Reading a minibinder's interface with a diphosphokinase

The surface this binder covers is made mostly of loops, with a few strands and part of a helix alongside. It offers aromatic rings, exposed backbone and charges of both signs. It belongs to 2-amino-4-hydroxy-6-hydroxymethyldihydropteridine diphosphokinase from Bacillota, and the binder is a helical protein of 87 residues.

Target sequence: MNTAYIALGSNISKREEFLENAVASIDDHPEITVVLKSAVYETAPVGYTEQNDFLNMVIQIETSLPPLQLLDHCQAIEKELGRKRVVKWGPRTIDLDILLYNQENMRAERLILPHPHMQDRAFVMVPLAEVNPKVTIPLITKQADEILEDLPAEDVQSMRIWGRI

Starting binder: RSFREELAERRARLRAAVERDFAGDPEARRALLRMVDQAYAEIERDGPAMAPEEVEELVNYVGFLVNIYILDPQKLARDLPEIIAQQ

Structure prediction before any mutation:
């Protein structure tokens, strides 16, 4: 059994429904168990900012799937949920990211672990620290709560608990 | 401003973000610009018959996709074949 952390994000209409369906689809796999879920946070977008606020959460899972097979499952969920919205221009309506898989340091063509730049993103680190404040990020060798202390206070304080699913 | 003028301004700003953030990756830049242009052309064509909220949701979706790729270029590498195939 392996421990992994997945970030989920959506800013598409019925954001909470997409999150609920994604968590359910992850947990439905016979080799995956969702162990812990963070609160759902409402966050302002970073990067391109002319869009709706996001709902973000992190889950901790146990799985026997190898990292690339876990990625395949996450990608299949993104595509399935994209079909429920008639989307002609792209493949997804929800964003699923594998943040950590055990303490693996991996740079494959399809997957980089730990997830690049996760340590700089409050919308990742706040919910991650909620589910496991002591989880270590391998390349950084700091615990999630330590990294959270180093983030800009305004970034952390701008995150609003939306609710739980 | 007119519906078309507002769309053109938003399209231009999203295109500028793509030009900026994918300056070093011409294949990705071209594919994303085509995706944006196709999406906005469809919104311009169909949008006058839609509720304003529905138009805004489609515009938001195009921004959502581009933003995912800005924040995580490895996702773009994984999605690029399908994006190109739809063009």
């Amino acid at each position: 059994m392996n421990t992994a952390y997945i970030a989920l994000g959506s800013n598409i209409s019925k954001r909470e429904e997409f999150l609920e369906n994604a968590v359910a689809s992850i947990d439905d796999h016979p080799e995956i168990t969702v162990v812990l879920k963070s609160a759902v946070y409402e966050t302002a977008p970073v990067g391109y900012t002319e869009q709706n606020d996001f709902l973000n959460m992190v889950i901790q899972i146990e799985t026997s799937l190898p990292p690339l097979q876990l990625l395949d499952h996450c990608q299949a969920i993104e595509k399935e949920l994209g079909r429920k919205r008639v989307v002609k221009w792209g493949p997804r309506t929800i964003d699923l990211d594998i943040l950590l898989y055990n303490q693996e340091n991996m740079r494959a063509e399809r997957l980089i672990l730990p997830h690049p730049h996760m340590q700089d993103r409050a919308f990742v680190m706040v919910p991650l620290a909620e589910v496991n404040p002591k989880v270590t990020i391998p390349l950084i060798t700091k615990q999630a709560d330590e990294i959270l202390e180093d983030l800009p206070a305004e970034d952390v304080q701008s995150m609003r608990i939306w609710g739980r699913i | 401003r007119s519906f078309r003028e507002e769309l053109a301004e938003r399209r231009a700003r999203l295109r500028a973000a793509v030009e900026r953030d994918f300056a070093g990756d011409p294949e990705a830049r071209r594919a994303l610009l085509r995706m944006v242009d196709q999406a906005y052309a469809e919104i311009e064509r169909d949008g006058p018959a839609m509720a304003p909220e529905e138009v805004e949701e489609l515009v938001n979706y195009v921004g959502f996709l581009v933003n995912i790729y800005i924040l995580d270029p490895q996702k773009l590498a994984r999605d690029l074949p399908e994006i190109i195939a739809q063009q």

Every structure and binding outcome here is computed rather than measured. Each variant makes substitutions in the reference, the best binder so far, and is compared with it.

Assume glutamate 42 to tryptophan and arginine 78 to glutamate are introduced. Does binding drop?

Prediction: No, it stays level. Position 42 gives up its salt bridge to target Lys88 and its hold on Trp89. Position 78 leaves target Leu71 and Arg110 for a hydrogen bond to Gln75 and a salt bridge to Arg92. Gains may offset losses, and the starting binder remains the reference.

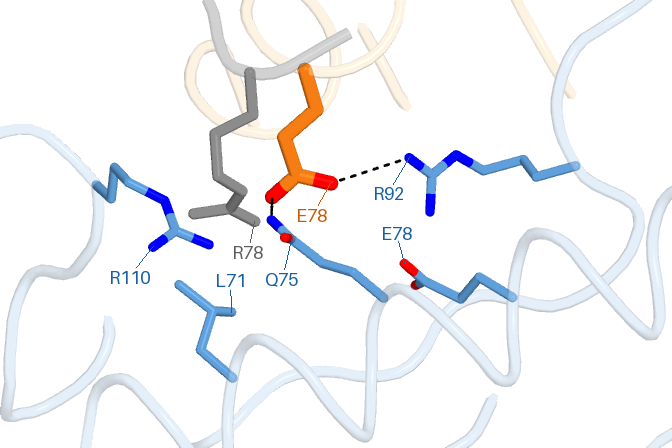
Arginine 78 to glutamate, old side chain gray and new orange, with target residues including Gln75, Arg92 and Arg110 in blue. These views use one predicted model apiece and draw its polar contacts as dashes; the text goes by what most predictions agree on, which may be fewer bonds.

Would valine 62 to isoleucine disrupt binding?

Prediction: No, binding looks undisturbed. Both side chains rest against target Trp89, so the extra carbon seems to add little. The reference keeps valine.

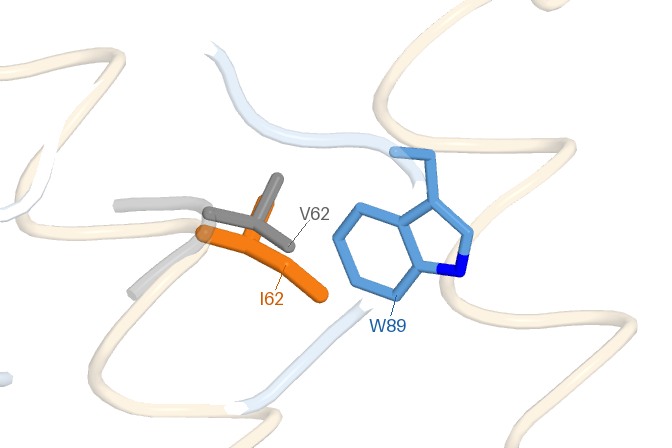
Valine 62 to isoleucine beside target Trp89.

Phenylalanine 64 to valine, with arginine 78 to glutamate: good idea or bad?

Prediction: Bad idea; binding drops. The phenylalanine ring lies among target Asn11, Ile12, Phe54, Arg92, Thr93 and Ile94, whereas valine reaches only Asn11 and Gln51. The binder's new glutamate again pairs with target Arg92 and is tolerated in the first variant, making the missing ring the likelier cause. Neither substitution is kept.

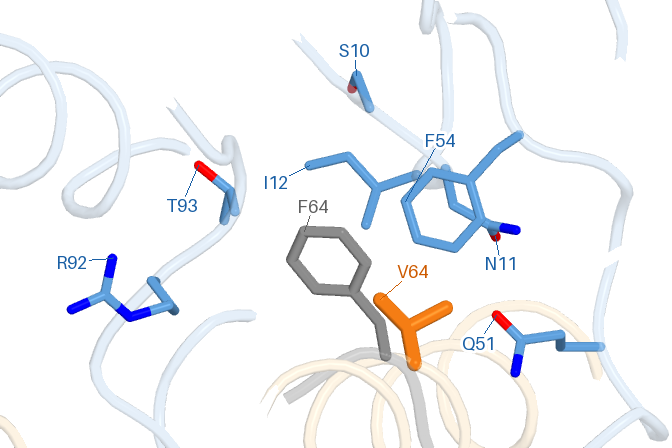
Phenylalanine 64 to valine among target Asn11, Ile12, Gln51 and Phe54.

Is tyrosine 61 to phenylalanine, with phenylalanine 64 to tyrosine, an upgrade over the reference?

Prediction: No, it is a downgrade. Without its hydroxyl, position 61 loses hydrogen bonds to the backbone of target Gly90 and Arg92. With one added, position 64 retains only target Asn11 and Phe54. Either could be responsible, and both are dropped.

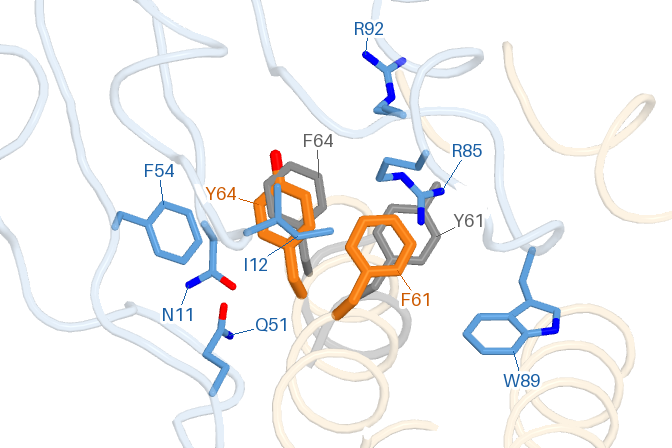
Tyrosine 61 to phenylalanine and phenylalanine 64 to tyrosine, near target Asn11, Phe54, Trp89 and Arg92.

Assume glutamine 74 to histidine is introduced. Does binding fall?

Prediction: No, it rises. Glutamine, in the fourth helix, touches target Ile112 and hydrogen-bonds to its backbone. Histidine loses that bond but lies against both Ile112 and Pro116, suggesting that a flat ring suits this nonpolar patch. This variant becomes the reference.

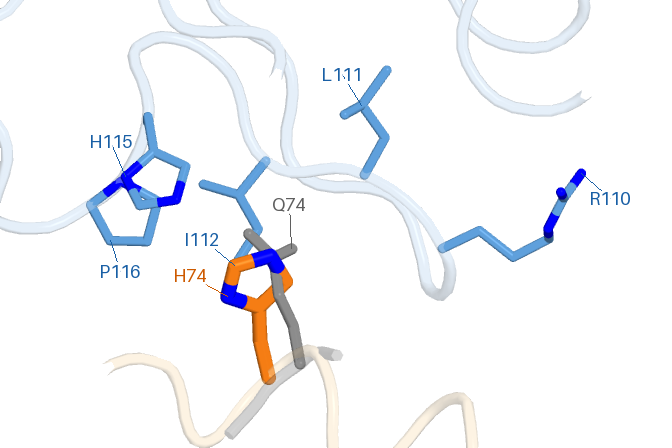
Glutamine 74 to histidine near target Ile112 and Pro116.

Would alanine 39 to valine, with aspartate 79 to tyrosine, disrupt binding?

Prediction: Yes, severely. Position 79 trades its salt bridge with target Arg92 for a hydrogen bond to target Glu78. Val39 still meets target Trp89, but binder Ile43, Tyr61 and Val62 lose that ring. The lost charge, crowding around the tryptophan, or both may be to blame. The reference stands.

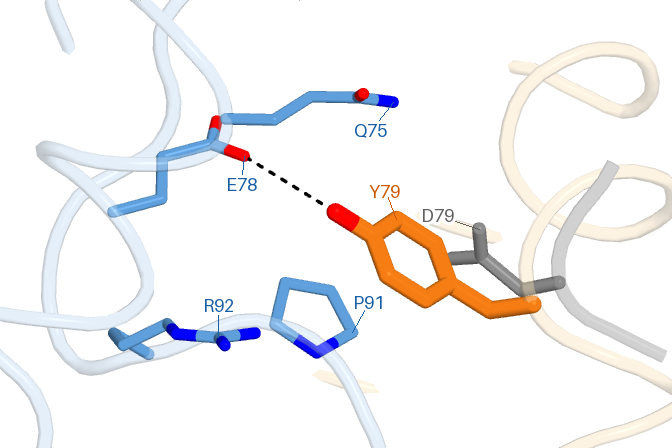
Aspartate 79 to tyrosine near target Glu78 and Arg92.

Phenylalanine 64 to tyrosine, with leucine 71 to asparagine: good idea or bad?

Prediction: Bad idea; binding drops sharply. This time Tyr64 keeps most of the ring's neighbours. Asn71 bonds to the backbone of target Val46, but gives up leucine's nonpolar contact there and a backbone hydrogen bond to target Arg121. That may be costly, though the two substitutions cannot be separated. Neither is kept.

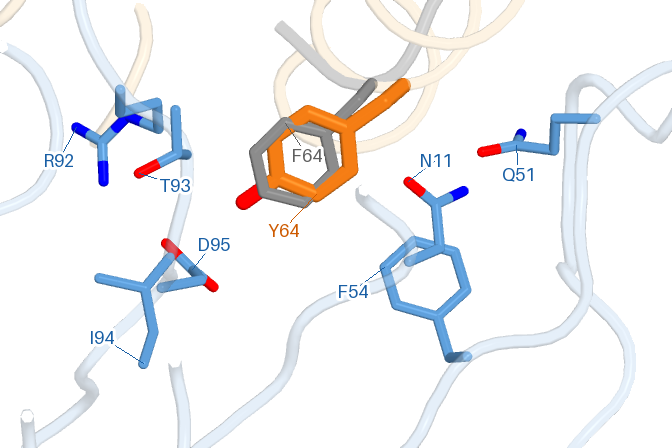
Phenylalanine 64 to tyrosine among target Asn11, Phe54, Arg92 and Ile94.

Is proline 26 to alanine, with valine 62 to alanine, an upgrade?

Prediction: Yes, and both enter the reference. Position 26, in the second helix, has no lasting target contact either way, and Ala62 touches target Trp89 as valine does. The contacts do not explain the gain, although alanine generally favors helices.

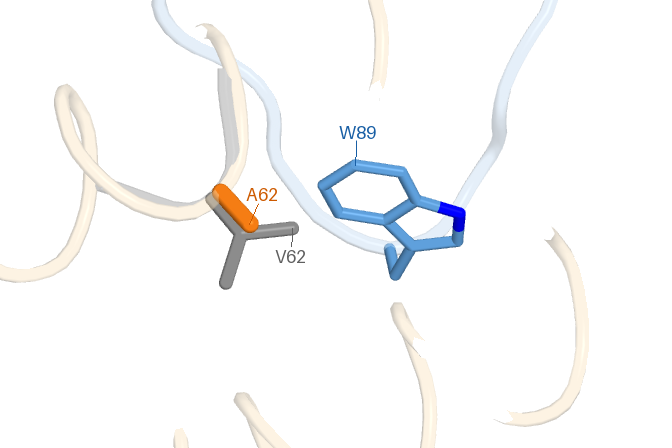
Valine 62 to alanine beside target Trp89.

Assume glutamate 57 to asparagine and aspartate 72 to proline are introduced. Does binding drop?

Prediction: Yes, steeply. In the reference, Glu57 only grazes target Ser13, while Asp72, in a loop, forms a salt bridge with target Arg121. The variant cannot be placed reliably on the target, so its contacts are unknown. Proline removes the charge and might distort the loop. Both substitutions are discarded.

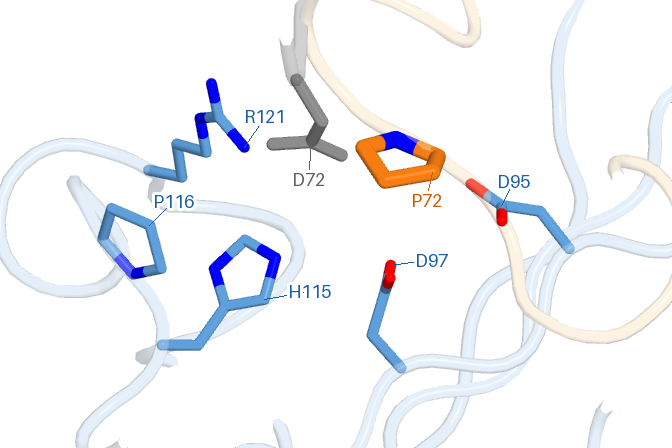
Aspartate 72 to proline, overlaid on the reference's pose, near target Asp95, Asp97 and Arg121.

Would leucine 14 to methionine, with aspartate 72 to phenylalanine, disrupt binding?

Prediction: Yes, badly. Met14 preserves the contact with target Tyr48. Phe72 escapes the like charges of target Asp95 and Asp97 and meets His115 and Phe123, but forfeits the Arg121 salt bridge. Suspicion again falls on losing the aspartate, though that change is never tested alone. The reference is unchanged.

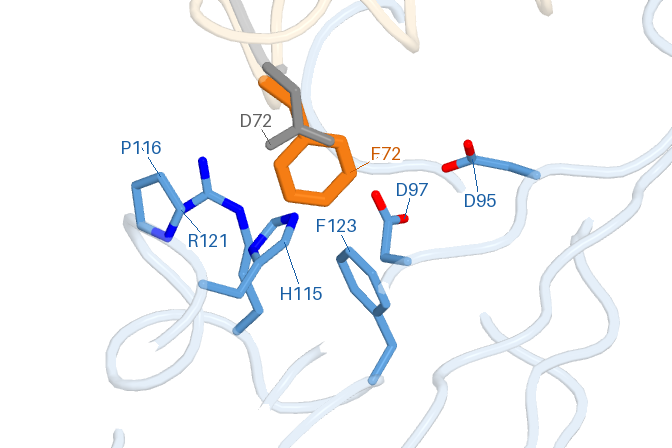
Aspartate 72 to phenylalanine near target His115, Arg121 and Phe123.

Valine 59 to isoleucine, with tyrosine 61 to methionine: good idea or bad?

Prediction: Good idea; affinity rises. Position 59 has no stable contact before or after. Met61 keeps target Ile12 and Arg85 and adds Pro91, while giving up Val87, Trp89 and tyrosine's backbone hydrogen bonds. Binder Gln38 now reaches target Trp89. A flexible side chain may fit these loops better, or Ile59 may help within the binder. Both are carried forward.

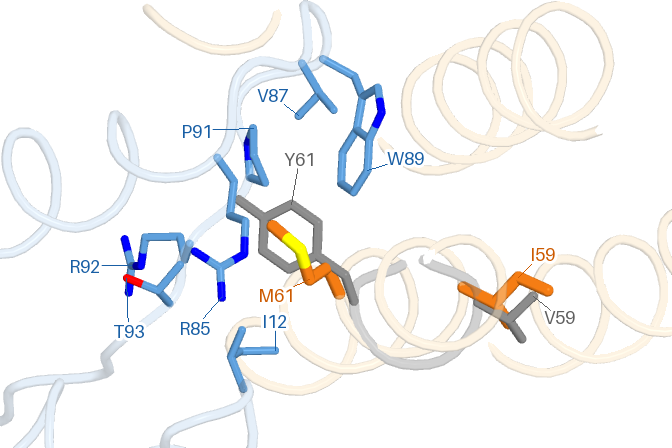
Tyrosine 61 to methionine and valine 59 to isoleucine, with target Ile12, Arg85, Trp89 and Pro91.

Is arginine 13 to proline an upgrade?

Prediction: No, it is a sideways move. The first helix loses its salt bridge to target Glu50, and proline only brushes that residue and Tyr48. The bridge apparently contributes little. Arginine stays.

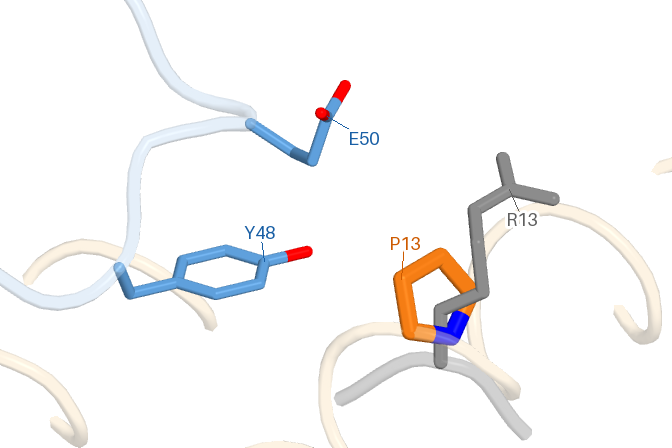
Arginine 13 to proline near target Tyr48 and Glu50.

Assume asparagine 67 to tyrosine is introduced. Does binding weaken?

Prediction: Yes, greatly. Asparagine hydrogen-bonds to the backbone of target Val46 and Tyr48. Tyrosine lies against Pro45, Tyr48 and Phe54 but makes neither bond. Added bulk seems a poor replacement for a small amide matched to this loop, so asparagine stays.

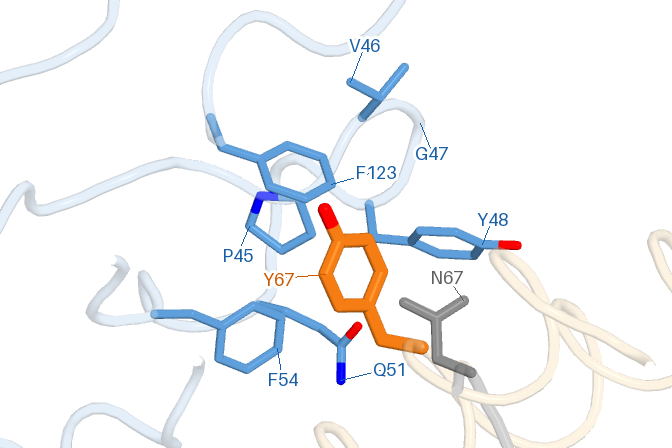
Asparagine 67 to tyrosine among target Pro45, Val46, Tyr48 and Phe54.

Would leucine 65 to aspartate disrupt binding?

Prediction: No, it looks undisturbed. Leucine leans on target Trp89 and Arg92. Aspartate instead touches Pro91 and engages Arg92 through a salt bridge and a bond to its backbone, plausibly an even exchange. The reference keeps leucine.

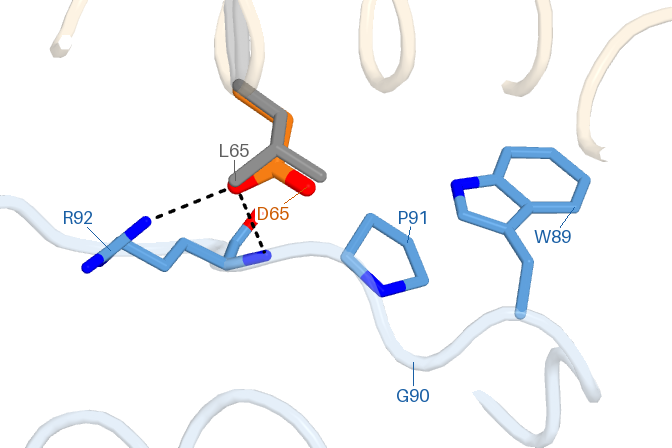
Leucine 65 to aspartate near target Trp89, Pro91 and Arg92.

Glutamate 42 to isoleucine: good idea or bad?

Prediction: Neither, really; binding holds steady. Isoleucine loses the hydrogen bond to the backbone of target Lys88 but still touches Lys88 and Trp89. As with tryptophan here, the charge appears dispensable. The substitution is not adopted.

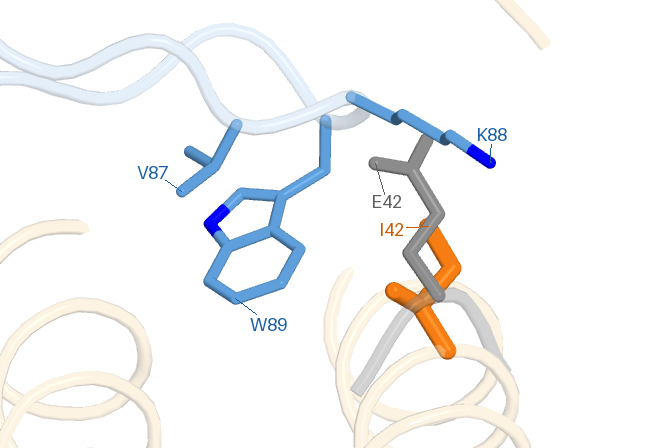
Glutamate 42 to isoleucine beside target Lys88 and Trp89.

Is alanine 62 to valine, with isoleucine 68 to valine, an upgrade?

Prediction: No, it comes out about even, and the reference stands. Position 62 still meets target Trp89, and position 68 still meets target Arg92 and Asp95. Valine's uneventful return cautions against crediting Ala62 alone for the earlier gain.

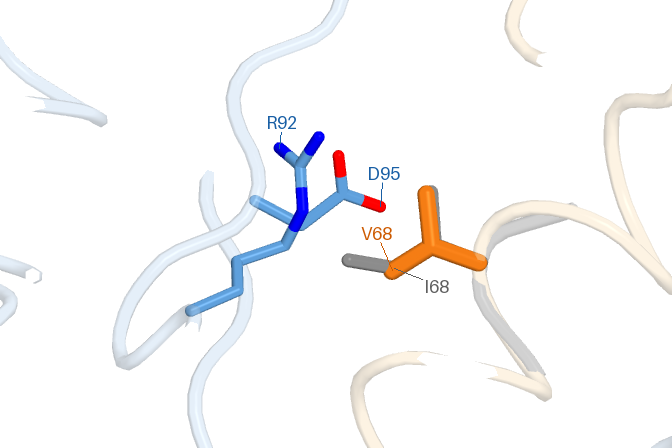
Isoleucine 68 to valine beside target Arg92 and Asp95.

The best design carries proline 26 to alanine, valine 59 to isoleucine, tyrosine 61 to methionine, valine 62 to alanine and glutamine 74 to histidine. It is predicted to bind far better than the start, with a confidently modelled interface.

Final binder: RSFREELAERRARLRAAVERDFAGDAEARRALLRMVDQAYAEIERDGPAMAPEEVEELINMAGFLVNIYILDPHKLARDLPEIIAQQ

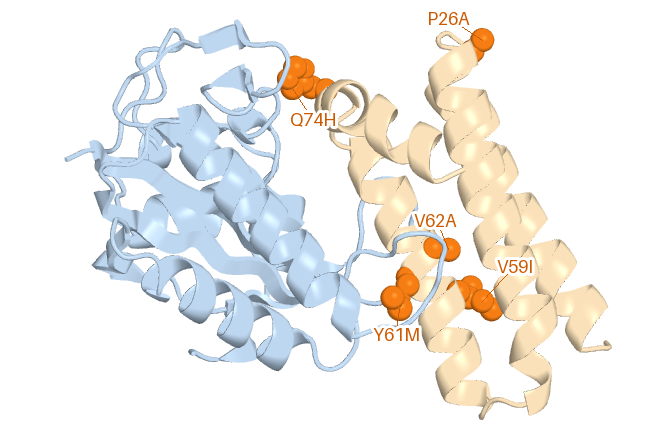
The final complex, target pale blue and binder pale orange, with side chains that differ from the start as orange spheres.

The predictions favor an interface built around the binder's third helix: a plain aromatic ring at 64 among target Ile12, Phe54 and Arg92, a small amide at 67 for the backbone of target Val46 and Tyr48, and a nonpolar side chain at 71 against target Val46. They also favor methionine at 61, paired with isoleucine at 59, aspartate in the loop at 72, and histidine at 74 against target Ile112. Of these, only 67 and 74 rest on single substitutions.

Binder positions 13, 42, 62, 65 and 68 look tolerant of the changes tried. The predictions argue against a bulky ring at 67 and, less directly, against shrinking or adding a hydroxyl to Phe64, making 71 polar, replacing Asp72, or enlarging Ala39 while removing the acid at 79 that pairs with target Arg92.